# Fitting an antibody to an ImmA/IrrE family metallo-endopeptidase

A surface that mixes carboxylates with exposed hydrocarbon poses two problems for a binder. The charged groups need partners to replace the water they lose, while the nonpolar groups need a close fit. The site considered here, on the ImmA/IrrE family metallo-endopeptidase of Culicoidibacter larvae, spread both kinds of chemistry across helices, strands and loops. All the structures and outcomes below were predicted computationally, and none was tested by experiment.

Target sequence: MIEKIYDMVGSYDVCDIANRFGITITEVHPSLLSELGMIIPKLRTVYVREDLSPNLFEYTVAHELGHFFLHGHLVNNELYFSGFKGKLEKEANDFAIALVAKHHSIPEKQVKFYLNDTFPFLKLA

Starting antibody Fv: VH: QVQLQESGPGLVKPSETLSLTCAVSGHSINRTYYWGWIRQPPGRGLEWIGSIDVNGRSNTNPSLKSRATISVDTSKNQFSLKLNSVTAADTAVYYCARYSFLTNSFAYWGQGTLVTVSS VL: DIQLTQSPSFLSASVGDRVTIICRASQGIKFYLAWYQQKPGKAPKLLIYAGDNLRSGVPSRFSGSGSGTEFTLTISSLQPEDFATYYCQQDNSDPLTFGQGTKVEIK

Predicted starting complex, target first:
């Protein structure tokens, strides 16, 4: 998936990817969004808290792009809401880690280690 | 591949303002990195001046906080340094560089530009 | 402010020698230390990040080790192109700081 995205965009940068696919990234005040970010696939819009550091911003947007690319067709179908929220989040986490690792040319294990050390609340496996 | 290039006057008079611009090519100035200025007096070590994100949020070395202003112009894909009230102690090679929080380091640097503060 | 002190400040070595440079922090910085190489008239070049991670494209003779307050850069077999000044850098705490540098000369 990520390599196909790179072939289309020429970049692993979440801002470049979002722009190429017509996805708007909108930063919002923390009082308006309790989560770090969310995606509304029908609007092609990622909402992200404006108080995030660059690395947390990058990871958060990458996670939401993971939902867009891997789960976008499922969000519009009530059947997948009966299911497996934990699996979908794990897939988006794995996508985000892989994308960030490619963007910075560092191993996925190091991305995971760094994010867990800096943002322990993420609890990345 | 990202490339950074410093530009500005090589000679600045004491008490005046040092102004430098970093042109970024091969990558957009965006939310995923900080964009920094580092200086090096001739024959001496490196000093971090400050860094800025695309939204204009800057972090500046406390030693220079009262005199240094960093700004970004996304329409030109450039970021800039102004250092007020310069003295001979501000003579240095000035580098712009891109900072990654994932590595806590600067992987991409400009070639540097010498700024001399002299009457 | 976290002070980084490098040892030695200057060394002279022969091609093929093993070279060791130490960086000591005035307080703990976990693994948040980077090493740079700077040749005369050139910008610094990142070699190692997060204490022991070799940047892609850097020769394997360079390695980093350490954590907390003491870090080591090792060149296992010094080459003529390794003549340079080496700097450590931390950003565990603001402000970001560099060591004073270690100048390596080749005999």
């Amino acid at each position: 998936m990520i390599e196909k995205i790179y072939d289309m965009v020429g970049s692993y940068d979440v801002c470049d990817i979002a722009n190429r696919f017509g996805i708007t990234i909108t930063e919002v005040h923390p009082s308006l969004l309790s989560e770090l970010g969310m995606i509304i696939p029908k609007l092609r819009t990622v909402y992200v808290r404006e108080d995030l550091s660059p690395n947390l911003f990058e990871y958060t947007v990458a996670h939401e792009l993971g939902h867009f690319f891997l789960h976008g067709h499922l969000v519009n179908n009530e059947l997948y809401f009966s299911g497996f929220k934990g699996k979908l989040e794990k897939e988006a986490n794995d996508f985000a880690i892989a994308l960030v690792a490619k963007h910075h040319s560092i191993p996925e294990k190091q991305v995971k280690f760094y994010l867990n050390d800096t943002f322990p609340f993420l609890k990345l496996a | 591949q990202v490339q950074l290039q410093e530009s500005g006057p090589g000679l600045v008079k004491p008490s005046e303002t040092l102004s430098l611009t970093c042109a970024v090519s091969g990558h957009s100035i965006n939310r995923t990195y900080y964009w920094g200025w580092i200086r090096q007096p001739p024959g001496r070590g490196l000093e971090w001046i400050g860094s800025i994100d695309v939204n204009g949020r800057s972090n500046t070395n406390p030693s220079l906080k009262s005199r240094a202003t960093i700004s970004v112009d996304t329409s030109k894909n450039q970021f800039s340094l102004k250092l007020n009230s310069v003295t001979a102690a501000d003579t240095a090679v000035y580098y712009c560089a891109r900072y990654s929080f994932l590595t806590n380091s600067f992987a991409y640097w400009g070639q540097g530009t010498l700024v001399t503060v002299s009457s | 402010d976290i002070q980084l002190t490098q040892s030695p400040s200057f060394l002279s070595a022969s091609v093929g020698d093993r070279v060791t440079i130490i960086c000591r922090a005035s307080q703990g910085i976990k693994f948040y230390l980077a090493w740079y190489q700077q040749k005369p008239g050139k910008a610094p070049k990142l070699l190692i990040y997060a204490g022991d991670n070799l940047r892609s494209g850097v020769p394997s003779r360079f390695s980093g080790s350490g954590s907390g307050t003491e870090f080591t850069l090792t060149i296992s077999s010094l080459q003529p192109e390794d003549f340079a000044t080496y700097y450590c850098q931390q950003d565990n705490s603001d402000p970001l700081t560099f060591g004073q540098g270690t100048k390596v000369e080749i005999k």

Residues are numbered sequentially along each chain, without an antibody numbering scheme. Binder residues are marked heavy or light, and the parent is the best design at the time of each step.

## 1. Heavy 33 and light 30

The first step put phenylalanine in place of heavy Tyr33 and tryptophan in place of light Lys30. The starting antibody had no reliable placement on the target, so neither old residue had assignable contacts. The variant was a poorer predicted binder and was dropped. It too lacked a settled pose, leaving no structural explanation.

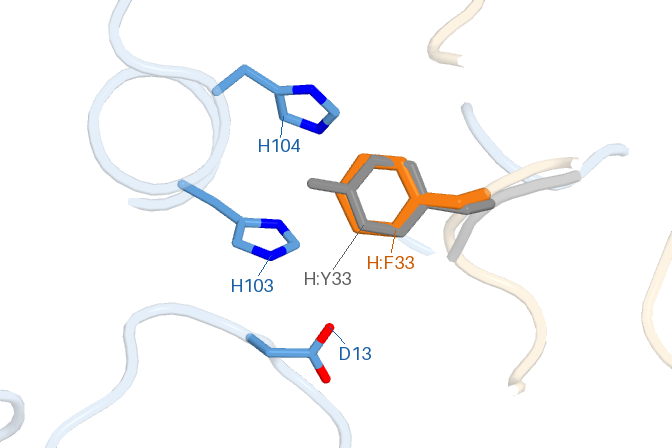
Phenylalanine (orange, new) in place of heavy Tyr33 (gray, old), with target Asp13, His103 and His104 in blue. Only one of the repeated predictions is pictured each time, with dashes for its possible hydrogen bonds; the description keeps to bonds found in a majority of the models.

## 2. Heavy 101

Serine went in place of heavy Phe101, in CDR-H3 of the still unplaced starting design. The modelled interaction got stronger, and this became the parent. A defined pose emerged, in which the serine lay against target Asn55 and hydrogen-bonded to its backbone, while its own backbone bonded to target Tyr114. The phenyl ring had probably been too bulky to let the loop approach.

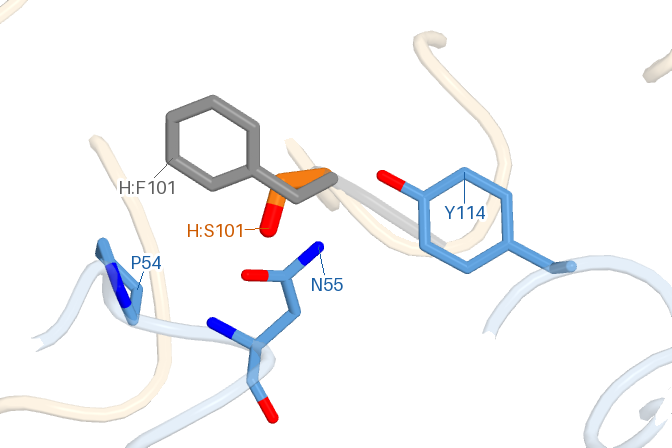
Serine in place of heavy Phe101, with target Pro54, Asn55 and Tyr114.

## 3. Heavy 101 and light 92

Next came threonine in place of heavy Ser101, the partner of target Asn55 and Tyr114, and arginine in place of light Asn92, which had no lasting contact. The pair was superior by the score, and both edits were kept. Threonine rested against target Pro54 and Asn55 and hydrogen-bonded to the latter, while arginine found no steady partner. Either the added methyl or a positive charge near an acidic surface could have helped.

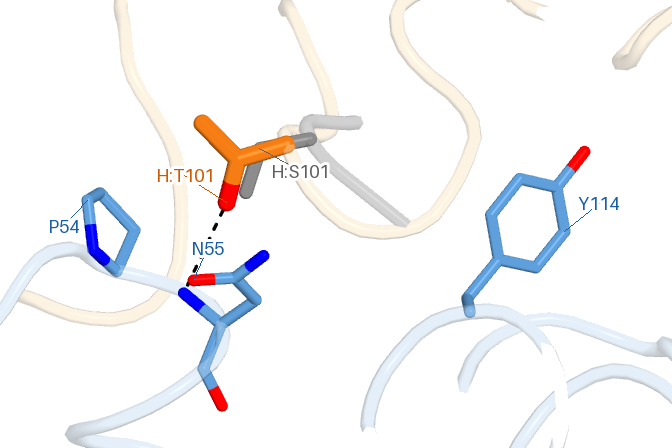
Threonine in place of heavy Ser101, with target Pro54, Asn55 and Tyr114.

## 4. Heavy 28 and 30

This step tried proline in place of heavy Ser28, which had no regular target partner, and arginine in place of heavy Asn30, which hydrogen-bonded to target Asp13 and touched Cys15. The modelled interaction became far weaker, and the parent stood. No dependable pose remained. Proline may have distorted CDR-H1, but this step could not separate the two edits.

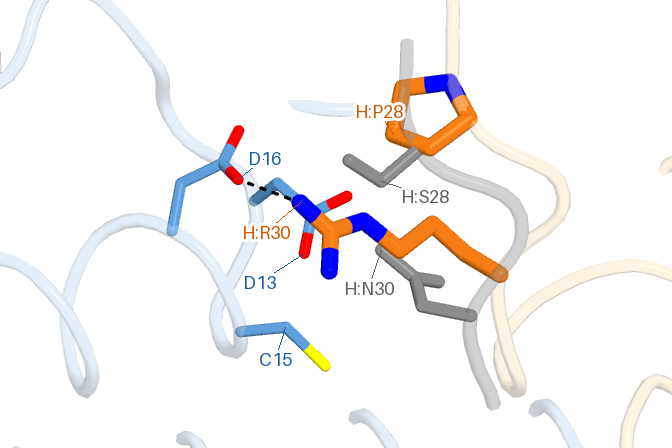
Proline in place of heavy Ser28 and arginine in place of heavy Asn30, with target Asp13, Cys15 and Asp16.

## 5. Heavy 31 and 101

Histidine in place of heavy Arg31 was combined with asparagine in place of heavy Thr101. The arginine had formed a salt bridge with target Glu27, lain against Phe57 and bonded to the backbone of Glu50 and Leu52. The threonine had touched target Pro54 and Asn55. A much poorer predicted binder resulted, with no reliable pose, and it was discarded. Histidine, shorter and mostly neutral, probably could not sustain the arginine's network, though asparagine may also have cost something.

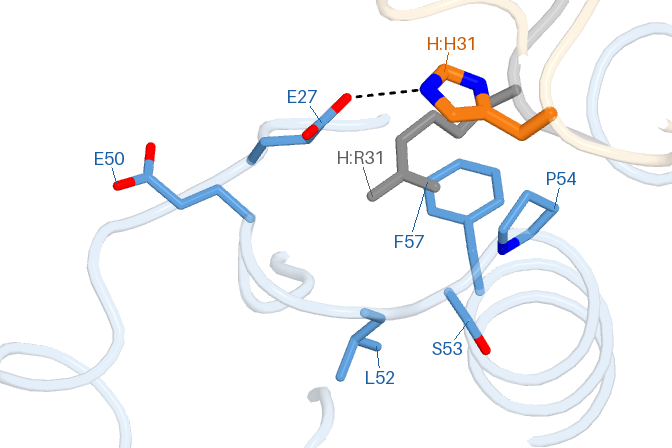
Histidine in place of heavy Arg31, with target Glu27, Glu50, Leu52 and Phe57.

## 6. Heavy 99 and 101

Alanine went in place of heavy Tyr99, which made no persistent contact, and serine in place of heavy Thr101, beside target Pro54 and Asn55. The design proved superior by the score and became the parent. Serine still touched both residues and now hydrogen-bonded to target Glu58.

Contacts shifted elsewhere too. Heavy Asp53 met target Pro54, heavy Arg57 met target Asp51, and the backbone of heavy Leu102 bonded to target Tyr114, while CDR-H1 gave up some contacts. Removing the tyrosine may have let the loops resettle, although neither edit was isolated.

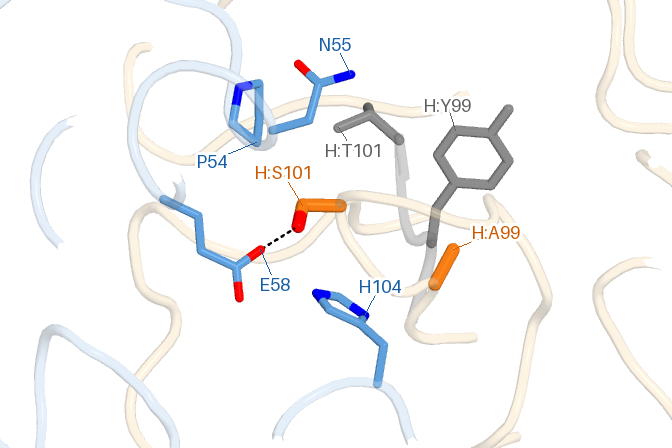
Alanine in place of heavy Tyr99 and serine in place of heavy Thr101, with target Pro54, Asn55, Glu58 and His104.

## 7. Heavy 30 and 103

The edits were arginine in place of heavy Asn30, by now only grazing target Asp13, and phenylalanine in place of heavy Thr103, which had no stable contact. The modelled interaction strengthened, and both were carried forward.

Arginine formed salt bridges with target Asp13 and Asp16 and lay along Cys15. Phenylalanine settled against target Ile106 and Tyr114, and neighbouring heavy Leu102 traded target Ile106 for Asn55 and Val100. A cation among carboxylates and a ring against hydrophobic side chains were both plausible contributors. Since arginine was accommodated here, the loss in step 4 more likely reflected the proline or that earlier parent.

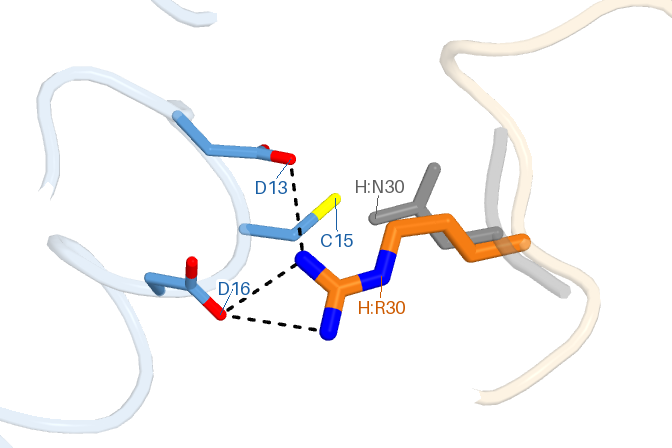
Arginine in place of heavy Asn30, with target Asp13, Cys15 and Asp16.

## 8. Heavy 54 and 100

Alanine was tried in place of heavy Val54, which had no steady partner, with threonine in place of heavy Ser100, which brushed target His104. Predicted binding was essentially unchanged, so the parent stayed. Threonine sat more fully against that histidine, but heavy Arg31 lost its bond to the backbone of target Glu50, perhaps offsetting the gain.

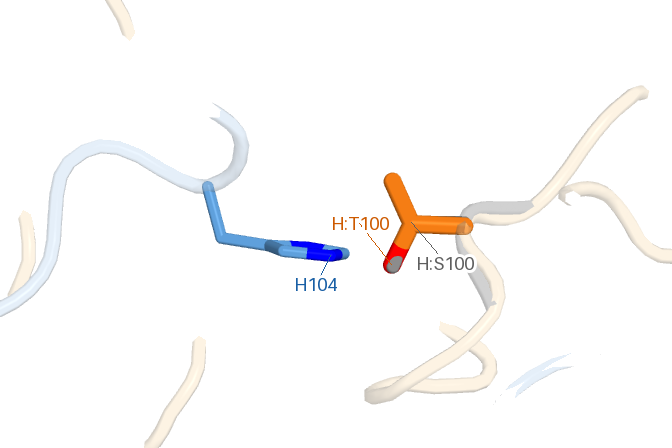
Threonine in place of heavy Ser100, with target His104.

## 9. Heavy 104

Proline went in place of heavy Asn104, a CDR-H3 residue without consistent target contact. The variant came out about level by the score and was not adopted. Proline did not engage the target either. New contacts elsewhere, including light Tyr32 against target Asp117, brought no evident benefit.

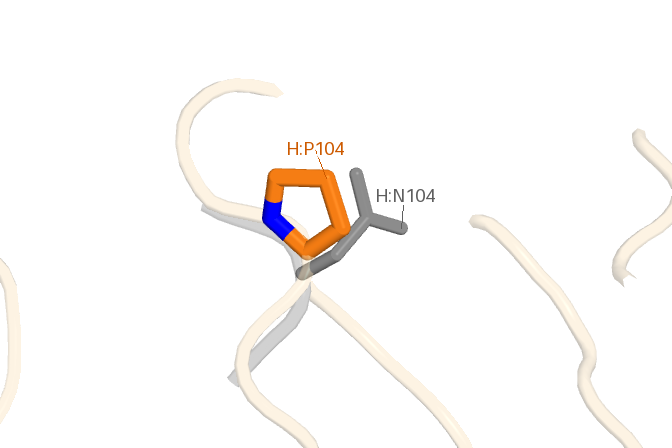
Proline in place of heavy Asn104, with no target residue near enough to be drawn.

## 10. Heavy 53 and 55

CDR-H2 received asparagine in place of heavy Asp53, which leaned on target Pro54, and histidine in place of heavy Asn55, which hydrogen-bonded to target Glu27. Predicted binding fell sharply, and the edits were dropped. The antibody could no longer be placed with confidence. The larger histidine may have disrupted the glutamate contact, or the aspartate's charge may have mattered.

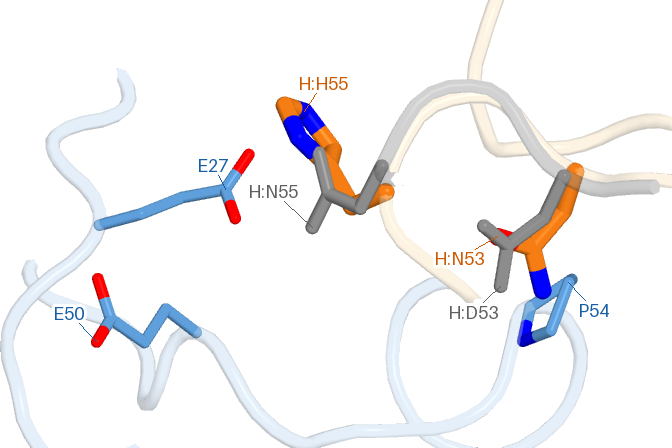
Asparagine in place of heavy Asp53 and histidine in place of heavy Asn55, with target Glu27, Glu50 and Pro54.

## 11. Heavy 53

A single edit put leucine in place of heavy Asp53, next to target Pro54. It was inferior by the score and was not kept. Leucine preserved that contact, and heavy Arg57 gained a salt bridge with target Glu50. However, heavy Leu102 left target Asn55 and Val100, and heavy Phe103 left target Ile106. The aspartate may therefore have helped indirectly, by keeping CDR-H3 seated.

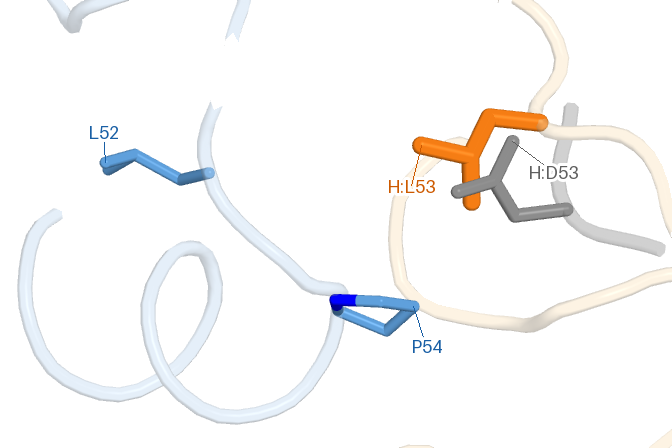
Leucine in place of heavy Asp53, with target Leu52 and Pro54.

## 12. Heavy 33

Arginine was introduced in place of heavy Tyr33, which hydrogen-bonded to target Asp13. The modelled interaction got much weaker, leaving the parent as it was. Arginine only skimmed target Asp13, Pro54 and His103, forming no salt bridge, and heavy Arg30 and Arg31 both lost contacts. A third arginine in this short stretch may have repelled its neighbours while removing the support of a rigid ring.

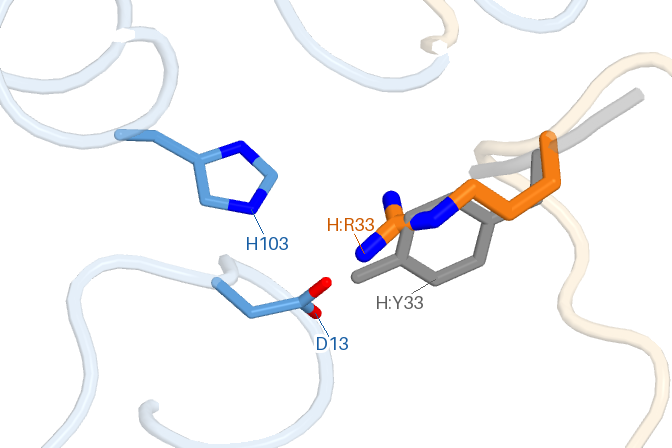
Arginine in place of heavy Tyr33, with target Asp13 and His103.

## 13. Light 31 and 92

Leucine went in place of both light Phe31, which nestled against target Gln110, Phe113 and Tyr114, and light Arg92, which by now formed a salt bridge with target Asp117. This gave a poorer predicted binder, which was set aside. Light Leu31 reached only target Phe113, and light Leu92 had no steady contact. Lost aromatic packing and the lost ion pair could each have contributed.

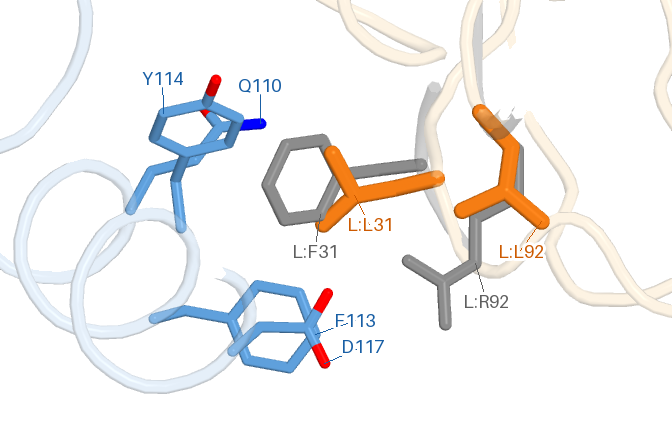
Leucine in place of light Phe31 and light Arg92, with target Gln110, Phe113, Tyr114 and Asp117.

## 14. Heavy 107 and light 91

Aspartate in place of heavy Ala107 accompanied serine in place of light Asp91, and neither old residue regularly touched the target. The modelled interaction hardly changed, and the parent was retained. The new side chains also stayed clear of the target, which probably explains why moving a charge mattered so little.

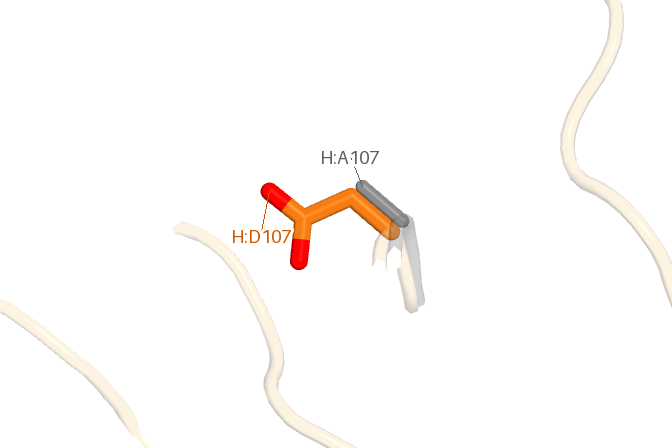
Aspartate in place of heavy Ala107, with no target residue near enough to be drawn.

## 15. Heavy 34 and 101

This step put histidine in place of heavy Tyr34 and asparagine in place of heavy Ser101. Both old residues touched target Pro54, and the serine hydrogen-bonded to target Glu58 and His104. By the score the variant was far inferior, and it was discarded. Histidine kept the proline contact, but asparagine merely rested against target His104, without either hydrogen bond. That suggested a need for a small hydroxyl side chain, although asparagine was never tested alone.

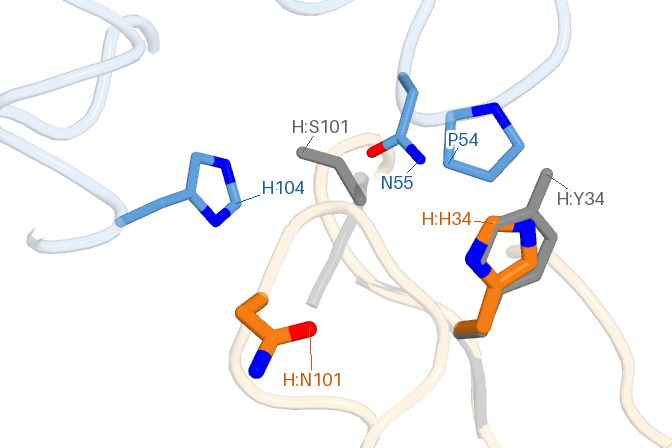
Histidine in place of heavy Tyr34 and asparagine in place of heavy Ser101, with the old binder laid onto the new pose beside target Pro54, Asn55 and His104.

## 16. Light 31 and 53

Tryptophan went in place of light Phe31, which contacted target Gln110, Phe113 and Tyr114, and leucine in place of light Asn53, which touched target Ile106 and hydrogen-bonded to Gln110. The result was a far poorer predicted binder, and neither edit was kept.

Tryptophan retained only target Phe113. Leucine lay against target Ile106 and Pro107 but could not supply the hydrogen bond, and the backbone of light Ala50 also lost its bond to target Gln110. An oversized ring, a glutamine stripped of its partners, or both were likely responsible.

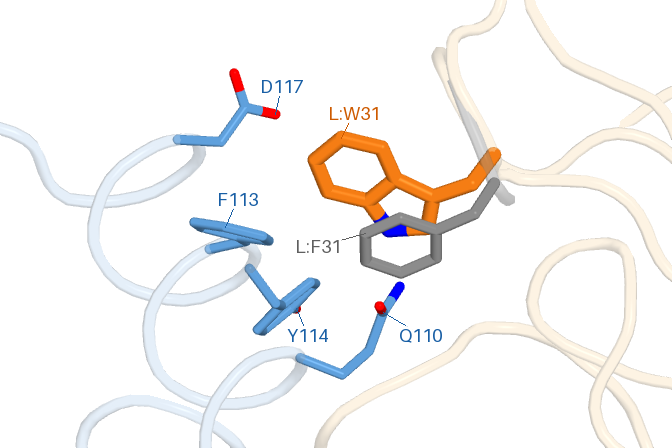
Tryptophan in place of light Phe31, with target Gln110, Phe113, Tyr114 and Asp117.

## The resulting design and the site's preferences

The best design came from step 7. It was far superior to the start by the score and had a confidently predicted interface. Its new residues were heavy Arg30, Ala99, Ser101 and Phe103, and light Arg92.

Final sequence: VH: QVQLQESGPGLVKPSETLSLTCAVSGHSIRRTYYWGWIRQPPGRGLEWIGSIDVNGRSNTNPSLKSRATISVDTSKNQFSLKLNSVTAADTAVYYCARASSLFNSFAYWGQGTLVTVSS VL: DIQLTQSPSFLSASVGDRVTIICRASQGIKFYLAWYQQKPGKAPKLLIYAGDNLRSGVPSRFSGSGSGTEFTLTISSLQPEDFATYYCQQDRSDPLTFGQGTKVEIK

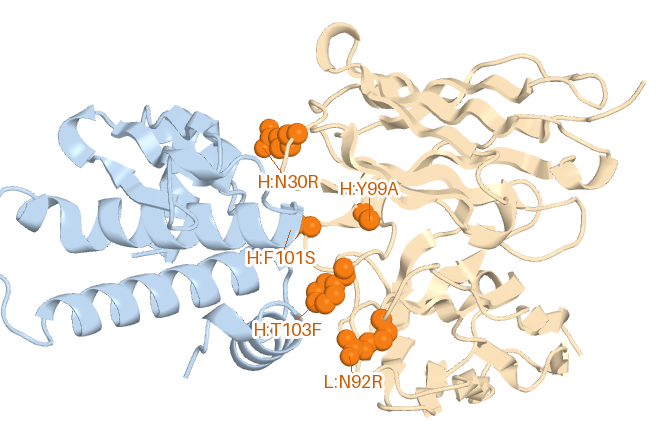
The whole final complex, with the target pale blue, the binder pale orange and side chains that differ from the start as orange spheres.

The predictions favored long, positive side chains that could reach the target's carboxylates: heavy Arg30 at target Asp13 and Asp16, heavy Arg31 at target Glu27, and light Lys30 and Arg92 at target Asp117. They favored hydrophobic cover over target Val100, Ile106, Phe113 and Tyr114, supplied by heavy Leu102, heavy Phe103 and light Phe31. Compact polar residues completed the fit, with serine or possibly threonine at heavy 101, aspartate at heavy 53, and asparagines at heavy 55 and light 53 to bond with target Glu27 and Gln110, respectively.

Single edits argued against phenylalanine at heavy 101, leucine at heavy 53 and arginine in place of heavy Tyr33. Paired edits argued, less specifically, against replacing heavy Arg31, resizing light Phe31, putting asparagine at heavy 101 or removing the hydrogen bonds to target Gln110. Overall, the predictions favored added charge or bulk where it reached a matching partner and left the neighbouring loops seated.